User: My target is a DUF5071 domain-containing protein: MDIRELIPKHKKDFESIEKLKTLDLEELKLILPELLEWLQDMNWPIAREIQTILLHFPEDLTPHIRRIFRTSDGEWKYWILYSLLTDLPKHILIDLKPDLERINNYPTEDEKSSDLKYIVEDLLQRLE

My starting nanobody, numbered sequentially along its chain, is: QVQLVESGGALVQPGGSLRLSCAASGFTVPIDAMRWYRQAPGKEREWVAGIFTYGNRTSYEDSVEGRFTISRDDARNTVYLQMNSLKPEDTAVYYCAAIVYPRYRKPEDYWGQGTQVTVSS

Backbone model:
């Protein structure tokens, strides 16, 4: 089966979720960016399941998270901060410290509108 | 002490409109998102709509998109569901839910007790 066929196709695609749970790390790595797109709104029914899957691979997430931080989607950044970064091990979270400091000190308009400062300060404090 | 209280459920004719309210009280941390679910007799509870606290991003289940609108009044800590063009299949108990992502803990879901919507001639 082509792994890309298991990328969820709609907000209630729990069938794809169950198949994704049976895959190993090397297979899932190929679609991490697409899975992260399903965390744009944690109100989506499948989002929490995808969050759980992604946290099995914390070391592989940071390049993709950094790319998300470069977008103008503050609501996506909010959910990434609250749902993923809060559960990342400290040795991985520290790789994102420069990005967190940038958001804290020089937030973009989307980051101000989504009120990211509280969680960013909390995560930075955790790294001290 | 944390409470979500739904109101506004009623009997309405097909094609009619109704507005549900969900008032949140007793939360000591910000609510990250609020949602509406519904449960028809003999069916599982299904997600209907959701809204993000700090932005205007909303999302809807396909069968209600274009007919239902979720909105938030931050000053009153209240979420609304405006339901237009109601159909008999919209008959259900409607539940409000809140999600809170506390620092260093798993997300917590809070539920109201529900309000009955009946669409019938």
């Amino acid at each position: 089966m082509d792994i890309r066929e298991l990328i969820p196709k709609h907000k209630k695609d729990f069938e794809s979720i169950e198949k994704l749970k049976t895959l190993d790390l090397e297979e899932l790595k190929l679609i991490l960016p697409e899975l992260l797109e399903w965390l744009q709104d944690m109100n989506w029914p499948i989002a929490r399941e995808i969050q759980t899957i992604l946290l099995h691979f914390p070391e592989d997430l940071t390049p993709h998270i950094r790319r998300i931080f470069r977008t103008s989607d503050g609501e996506w950044k909010y959910w990434i901060l609250y749902s993923l970064l809060t559960d990342l091990p400290k040795h991985i979270l520290i790789d994102l410290k420069p990005d967190l400091e940038r958001i804290n000190n020089y937030p973009t308009e989307d980051e101000k509108s989504s009120d990211l400062k509280y969680i960013v300060e909390d995560l930075l404090q955790r790294l001290e | 002490q944390v409470q979500l209280v739904e109101s506004g459920g009623a009997l309405v004719q097909p094609g009619g409109s109704l507005r549900l309210s969900c008032a949140a009280s007793g939360f000591t941390v910000p609510i990250d998102a609020m949602r509406w679910y519904r449960q028809a007799p003999g069916k599982e509870r299904e997600w209907v709509a959701g809204i993000f606290t700090y932005g205007n991003r909303t999302s809807y289940e396909d069968s209600v998109e274009g007919r239902f609108t979720i909105s938030r009044d931050d000053a009153r800590n209240t979420v609304y569901l405006q339901m237009n063009s109601l159909k008999p299949e919209d008959t259900a108990v409607y539940y409000c839910a809140a999600i809170v992502y506390p620092r260093y803990r798993k997300p917590e879901d809070y539920w109201g007790q529900g309000t009955q919507v009946t669409v019938s001639s």

Where does it sit?

Advisor: It covers the target's helical Tyr78, Trp79 and Tyr82 and the loop around Asn43, with charged residues nearby. All structures and outcomes here are computed, not measured.

User: Do tyrosine 54 to isoleucine and tyrosine 104 to arginine together make a better or worse binder?

Advisor: A better one, as predicted. In CDR2, Ile54 still rests against target Tyr78 and Ser114 but leaves Asp115. In CDR3, Arg104 turns a marginal contact with target Asp122 into a salt bridge. Either replacement could be responsible. This variant becomes the parent, on which the next trial builds.

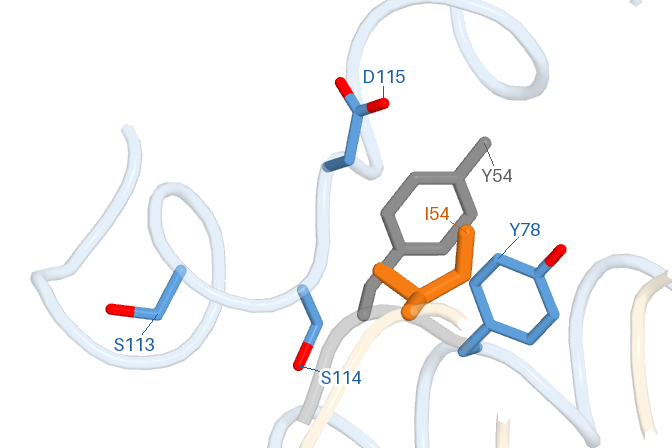
Tyrosine 54 to isoleucine near target Tyr78, Ser114 and Asp115, with the old side chain gray, the new orange and the target blue. The close-ups each come from a single predicted structure, whose polar contacts are dashed; only those that persist from model to model count as bonds in the text.

User: I need something at least as good as the parent. Does lysine 106 to proline qualify?

Advisor: Yes, it is predicted to match the parent, which stays. Neither residue holds a steady target contact from this CDR3 position.

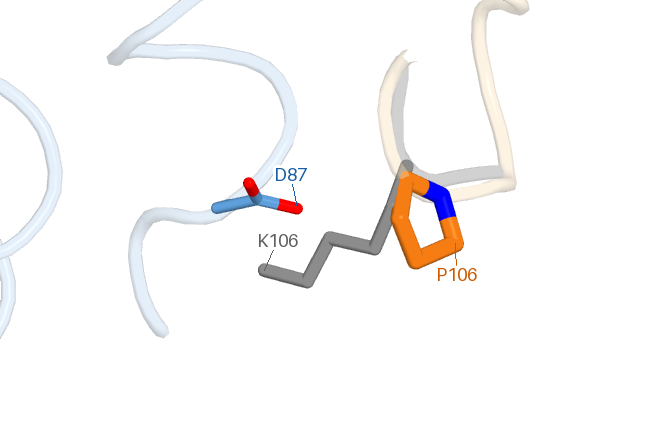
Lysine 106 to proline near target Asp87.

User: With glycine 50 to histidine, do we lose affinity?

Advisor: Yes, predicted affinity falls sharply. Gly50 in CDR2 just grazes target Asn43, and the variant cannot be placed reliably. There is probably no room for a ring.

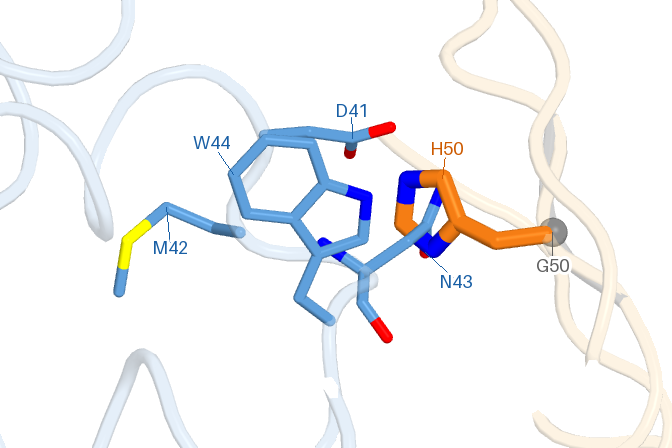
Glycine 50 to histidine, overlaid on the parent's pose, near target Asn43 and Trp44.

User: Should I worry about asparagine 56 to glycine?

Advisor: No, predicted binding improves, making this the parent. Neither CDR2 residue engages the target steadily. Elsewhere, binder Asp32 gains contact with target Tyr78, while binder Arg103 loses its bonds to target Tyr118 and Asp122. These shifts do not clearly explain the gain; glycine may ease the loop's turn.

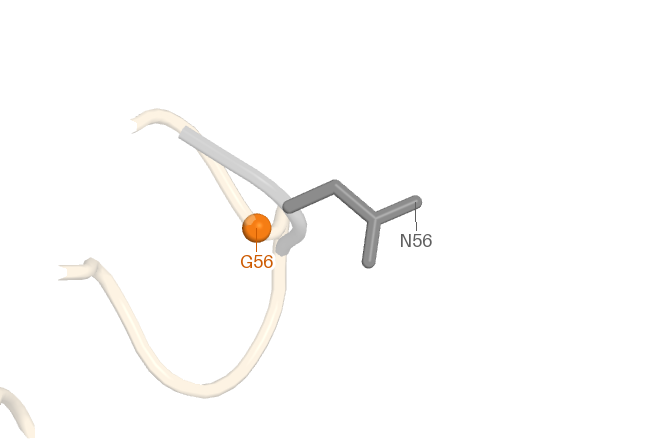
Asparagine 56 to glycine, with no target residue nearby.

User: Is glycine 50 to glutamine better or worse?

Advisor: Far worse, by prediction. Glycine's close approach to target Asn43 gives way to an uncertain binding position, suggesting that even a flexible side chain crowds this spot.

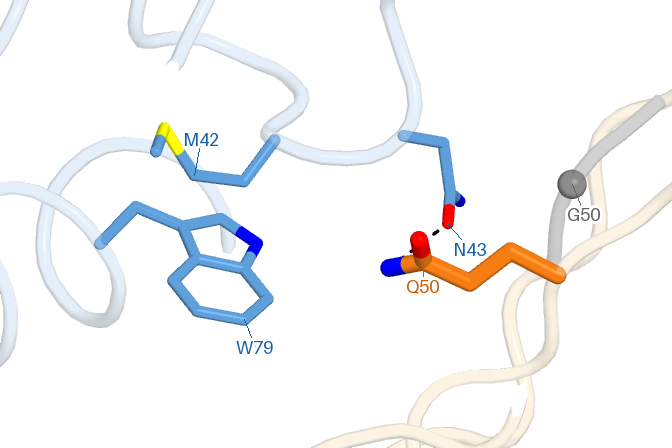
Glycine 50 to glutamine near target Met42, Asn43 and Trp79.

User: Does arginine 57 to threonine measure up to the parent?

Advisor: No, it is predicted to fall far short. Arg57 in CDR2 forms salt bridges with target Asp73 and Glu75. Threonine lacks that charge, but with no dependable model of the complex, the cause is uncertain.

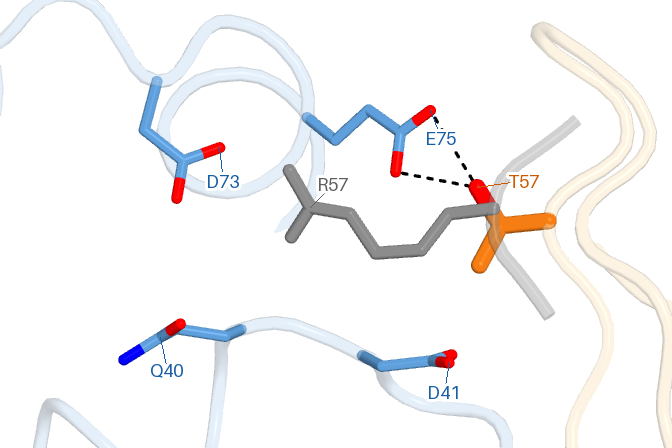
Arginine 57 to threonine near target Asp73 and Glu75.

User: Does isoleucine 99 to valine cost affinity?

Advisor: No, predicted affinity rises, and this becomes the parent. Ile99 in CDR3 brushes target Met42, Asn43 and Arg48, while valine brushes only Arg48. The smaller side chain may fit more easily, though no new contact explains the gain.

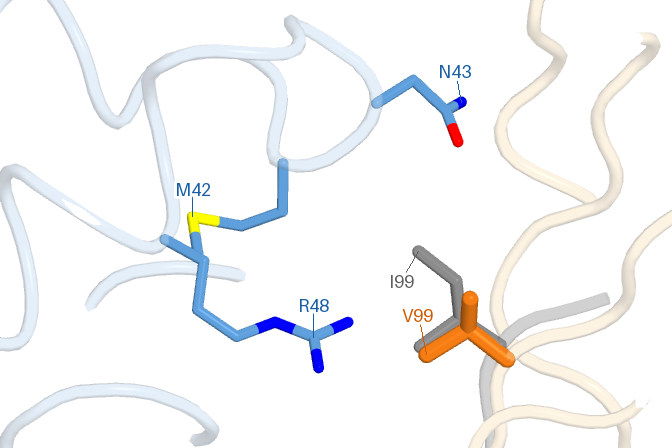
Isoleucine 99 to valine near target Met42, Asn43 and Arg48.

User: I'm worried isoleucine 54 to glycine might wreck binding. Should I be?

Advisor: Yes, predicted binding worsens greatly. Packing against target Tyr78 and Ser114 disappears, leaving a faint touch on Ser113, and binder Arg103 loses target Ile119. Position 54 seems to need some bulk.

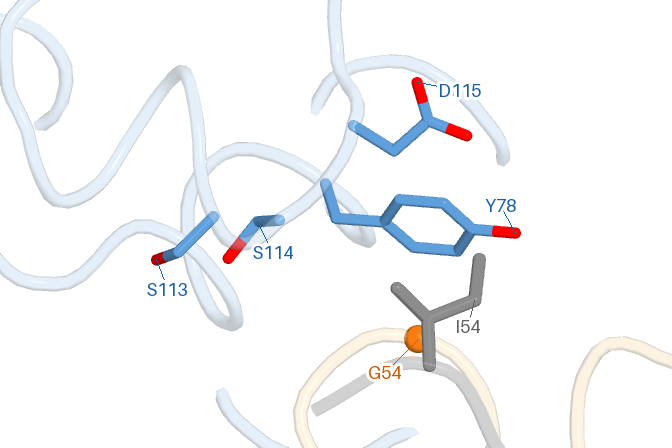
Isoleucine 54 to glycine near target Tyr78, Ser113 and Ser114.

User: Does tyrosine 101 to leucine help or hurt?

Advisor: It hurts predicted binding badly. Tyr101 in CDR3 nestles among target Met42, Trp79, Tyr82 and Ser83, whereas the variant finds no convincing placement. Leucine probably cannot cover that surface as a broad ring does.

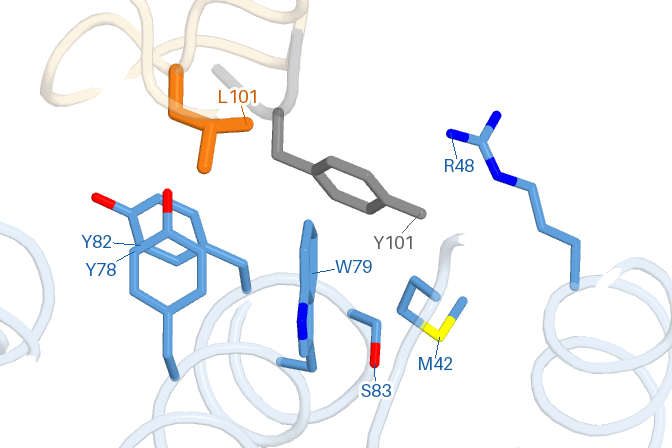
Tyrosine 101 to leucine near target Met42, Trp79, Tyr82 and Ser83.

User: Is phenylalanine 52 to histidine at least as good as the parent?

Advisor: Yes, the predictions are comparable, so the parent stays. Both rings lie against target Glu75, Tyr78 and Trp79 from CDR2. Histidine adds a hydrogen bond to Glu75 without evident benefit.

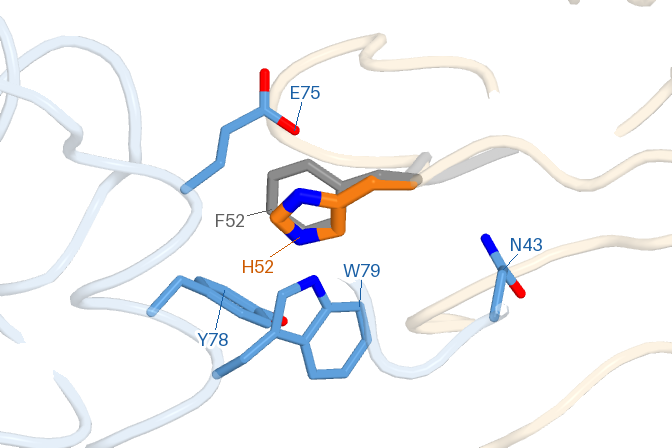
Phenylalanine 52 to histidine near target Glu75, Tyr78 and Trp79.

User: If we combine alanine 33 to valine with arginine 103 to glutamine, do we lose affinity?

Advisor: Yes, predicted affinity drops steeply. In the parent, CDR1's Ala33 touches target Trp79, and CDR3's Arg103 meets target Ile119, Asp122 and Arg126. The variant has no trustworthy placement, and neither replacement can be blamed alone.

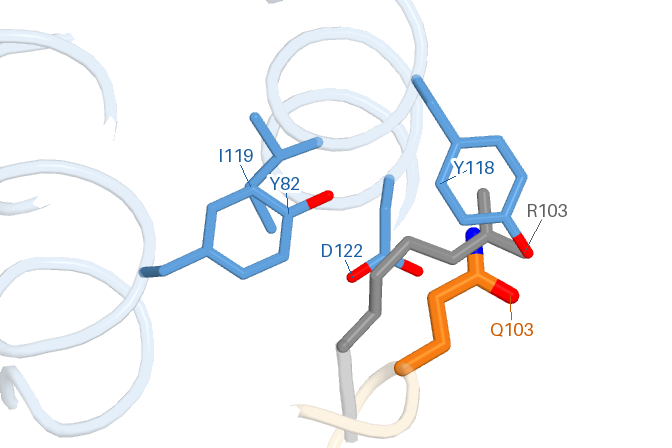
Arginine 103 to glutamine near target Tyr118, Ile119 and Asp122.

User: Is glycine 50 to arginine cause for concern?

Advisor: Yes, predicted binding is far worse, with no settled arrangement. Like histidine and glutamine, arginine probably overfills the space beside target Asn43.

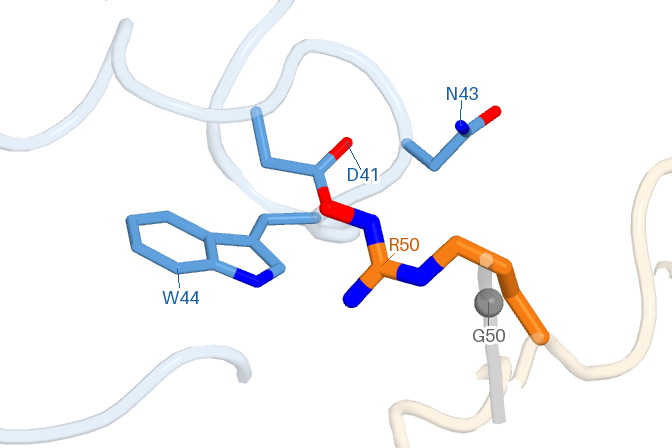
Glycine 50 to arginine near target Asp41, Asn43 and Trp44.

User: Is the binder better or worse with arginine 103 to methionine plus lysine 106 to proline?

Advisor: Better, by prediction, and both enter the parent. Met103 keeps the contacts with target Ile119, Asp122 and Arg126, adding packing against Tyr118 and a backbone hydrogen bond to Thr86. Pro106 gives up a salt bridge that lysine makes to target Asp87 in this parent. Since proline alone is neutral in the earlier trial, methionine's nonpolar chain likely supplies the gain.

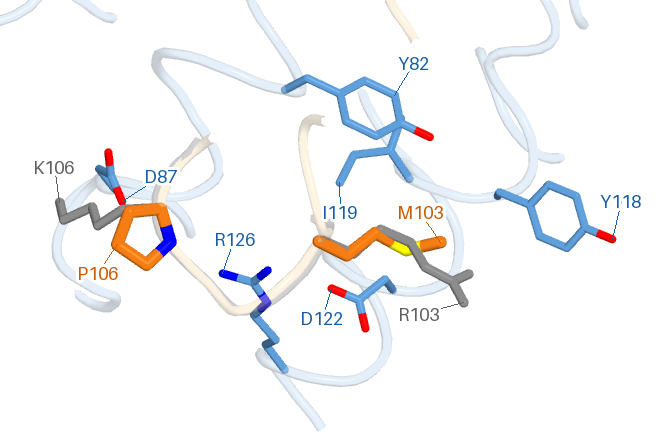
Arginine 103 to methionine and lysine 106 to proline near target Asp87, Tyr118 and Ile119.

User: Does phenylalanine 52 to threonine clear the bar?

Advisor: No, predicted binding falls short. Threonine keeps target Trp79 but loses Glu75 and Tyr78, presumably for lack of reach. Binder Ser59 also loses its hydrogen bond to target Asp41.

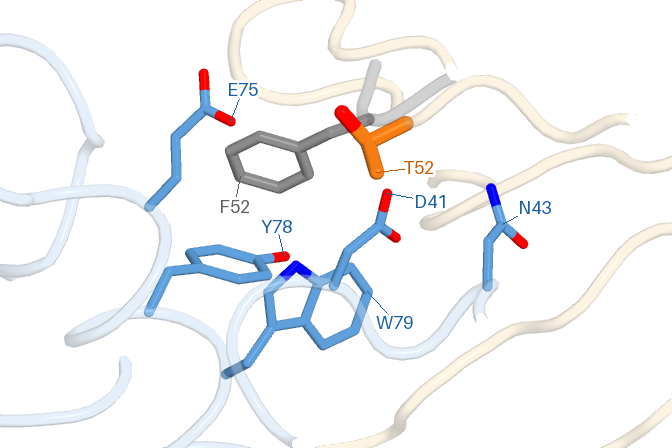
Phenylalanine 52 to threonine near target Glu75, Tyr78 and Trp79.

User: Do alanine 33 to valine and isoleucine 51 to alanine together reduce affinity?

Advisor: Yes, predicted affinity falls. Val33 touches target Asn43 as well as Trp79, but CDR2's position 51 loses its backbone hydrogen bond to Asn43, and binder Tyr101 leaves target Tyr82. Either replacement might shift the fit.

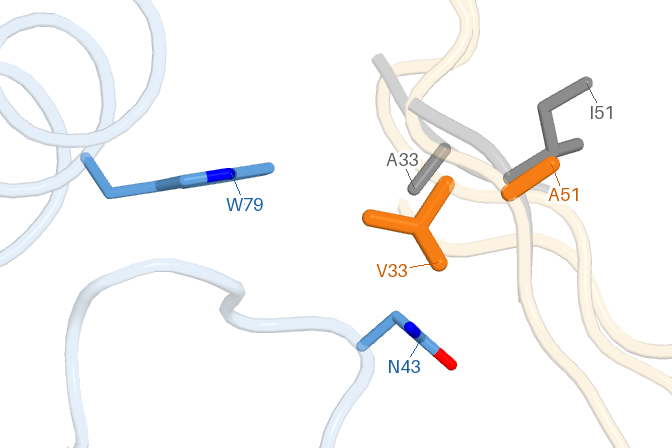
Alanine 33 to valine and isoleucine 51 to alanine near target Asn43 and Trp79.

User: Should I worry about arginine 57 to glycine?

Advisor: No, predicted binding is about the same, and the parent stays. The salt bridges to target Asp73 and Glu75 vanish, while glycine's backbone hydrogen-bonds to Glu75. The charge thus seems dispensable, and threonine's problem may be its branched shape.

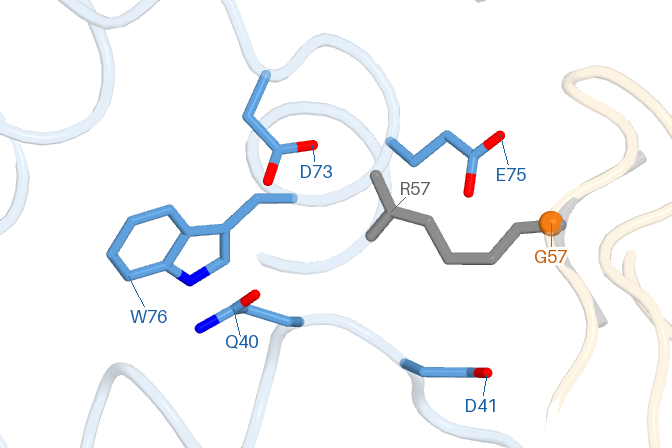
Arginine 57 to glycine near target Asp73 and Glu75.

User: Does arginine 35 to tyrosine make a better or worse binder?

Advisor: A far worse one, as modelled. Despite the like charge of target Arg48 nearby, CDR1's Arg35 hydrogen-bonds to target Asn43 and the Met42 backbone. Tyrosine only skims Asn43, and binder Ile51 loses its bond there too. A new bond from binder Ser59 to target Trp44 apparently cannot compensate.

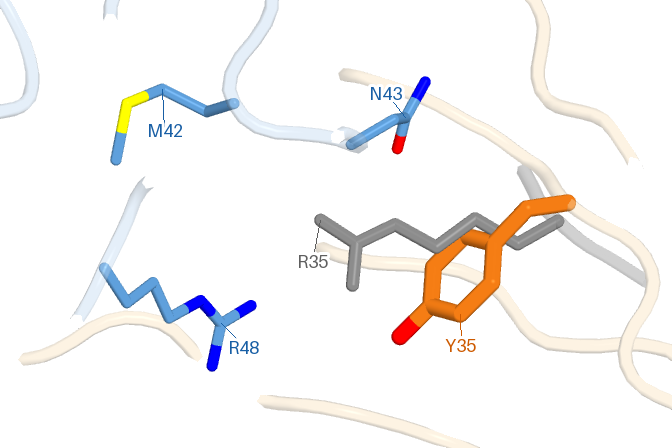
Arginine 35 to tyrosine near target Met42, Asn43 and Arg48.

User: Which design is best overall?

Advisor: The parent carrying Ile54, Gly56, Val99, Met103, Arg104 and Pro106 is predicted to bind far better than the start, with a confidently modelled interface. Its sequence is: QVQLVESGGALVQPGGSLRLSCAASGFTVPIDAMRWYRQAPGKEREWVAGIFTIGGRTSYEDSVEGRFTISRDDARNTVYLQMNSLKPEDTAVYYCAAVVYPMRRPPEDYWGQGTQVTVSS

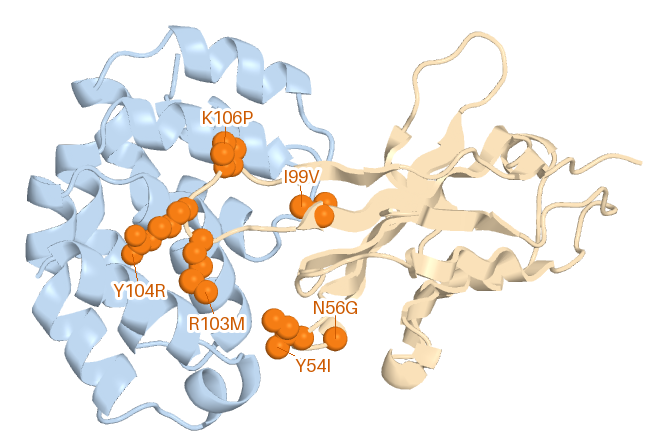
The final complex, with the target pale blue, the binder pale orange and side chains that differ from the start as orange spheres.

User: What does this target want from a binder?

Advisor: The predictions favor covering the target's Tyr78, Trp79 and Tyr82 with tyrosine at binder position 101, a ring at 52 and a sizeable hydrophobic side chain at 54. At the target's Asn43 loop, they favor hydrogen bonds from binder Arg35 and the Ile51 backbone, with glycine at 50 and valine at 99. Binder Met103 suits target Tyr118 and Ile119, and glycine is preferred at 56. Binder Arg104 pairs with target Asp122, though its contribution is never isolated.

They disfavor bulk at 50, threonine at 52 or 57, glycine at 54, leucine at 101 and tyrosine at 35, as well as both combinations containing valine at 33.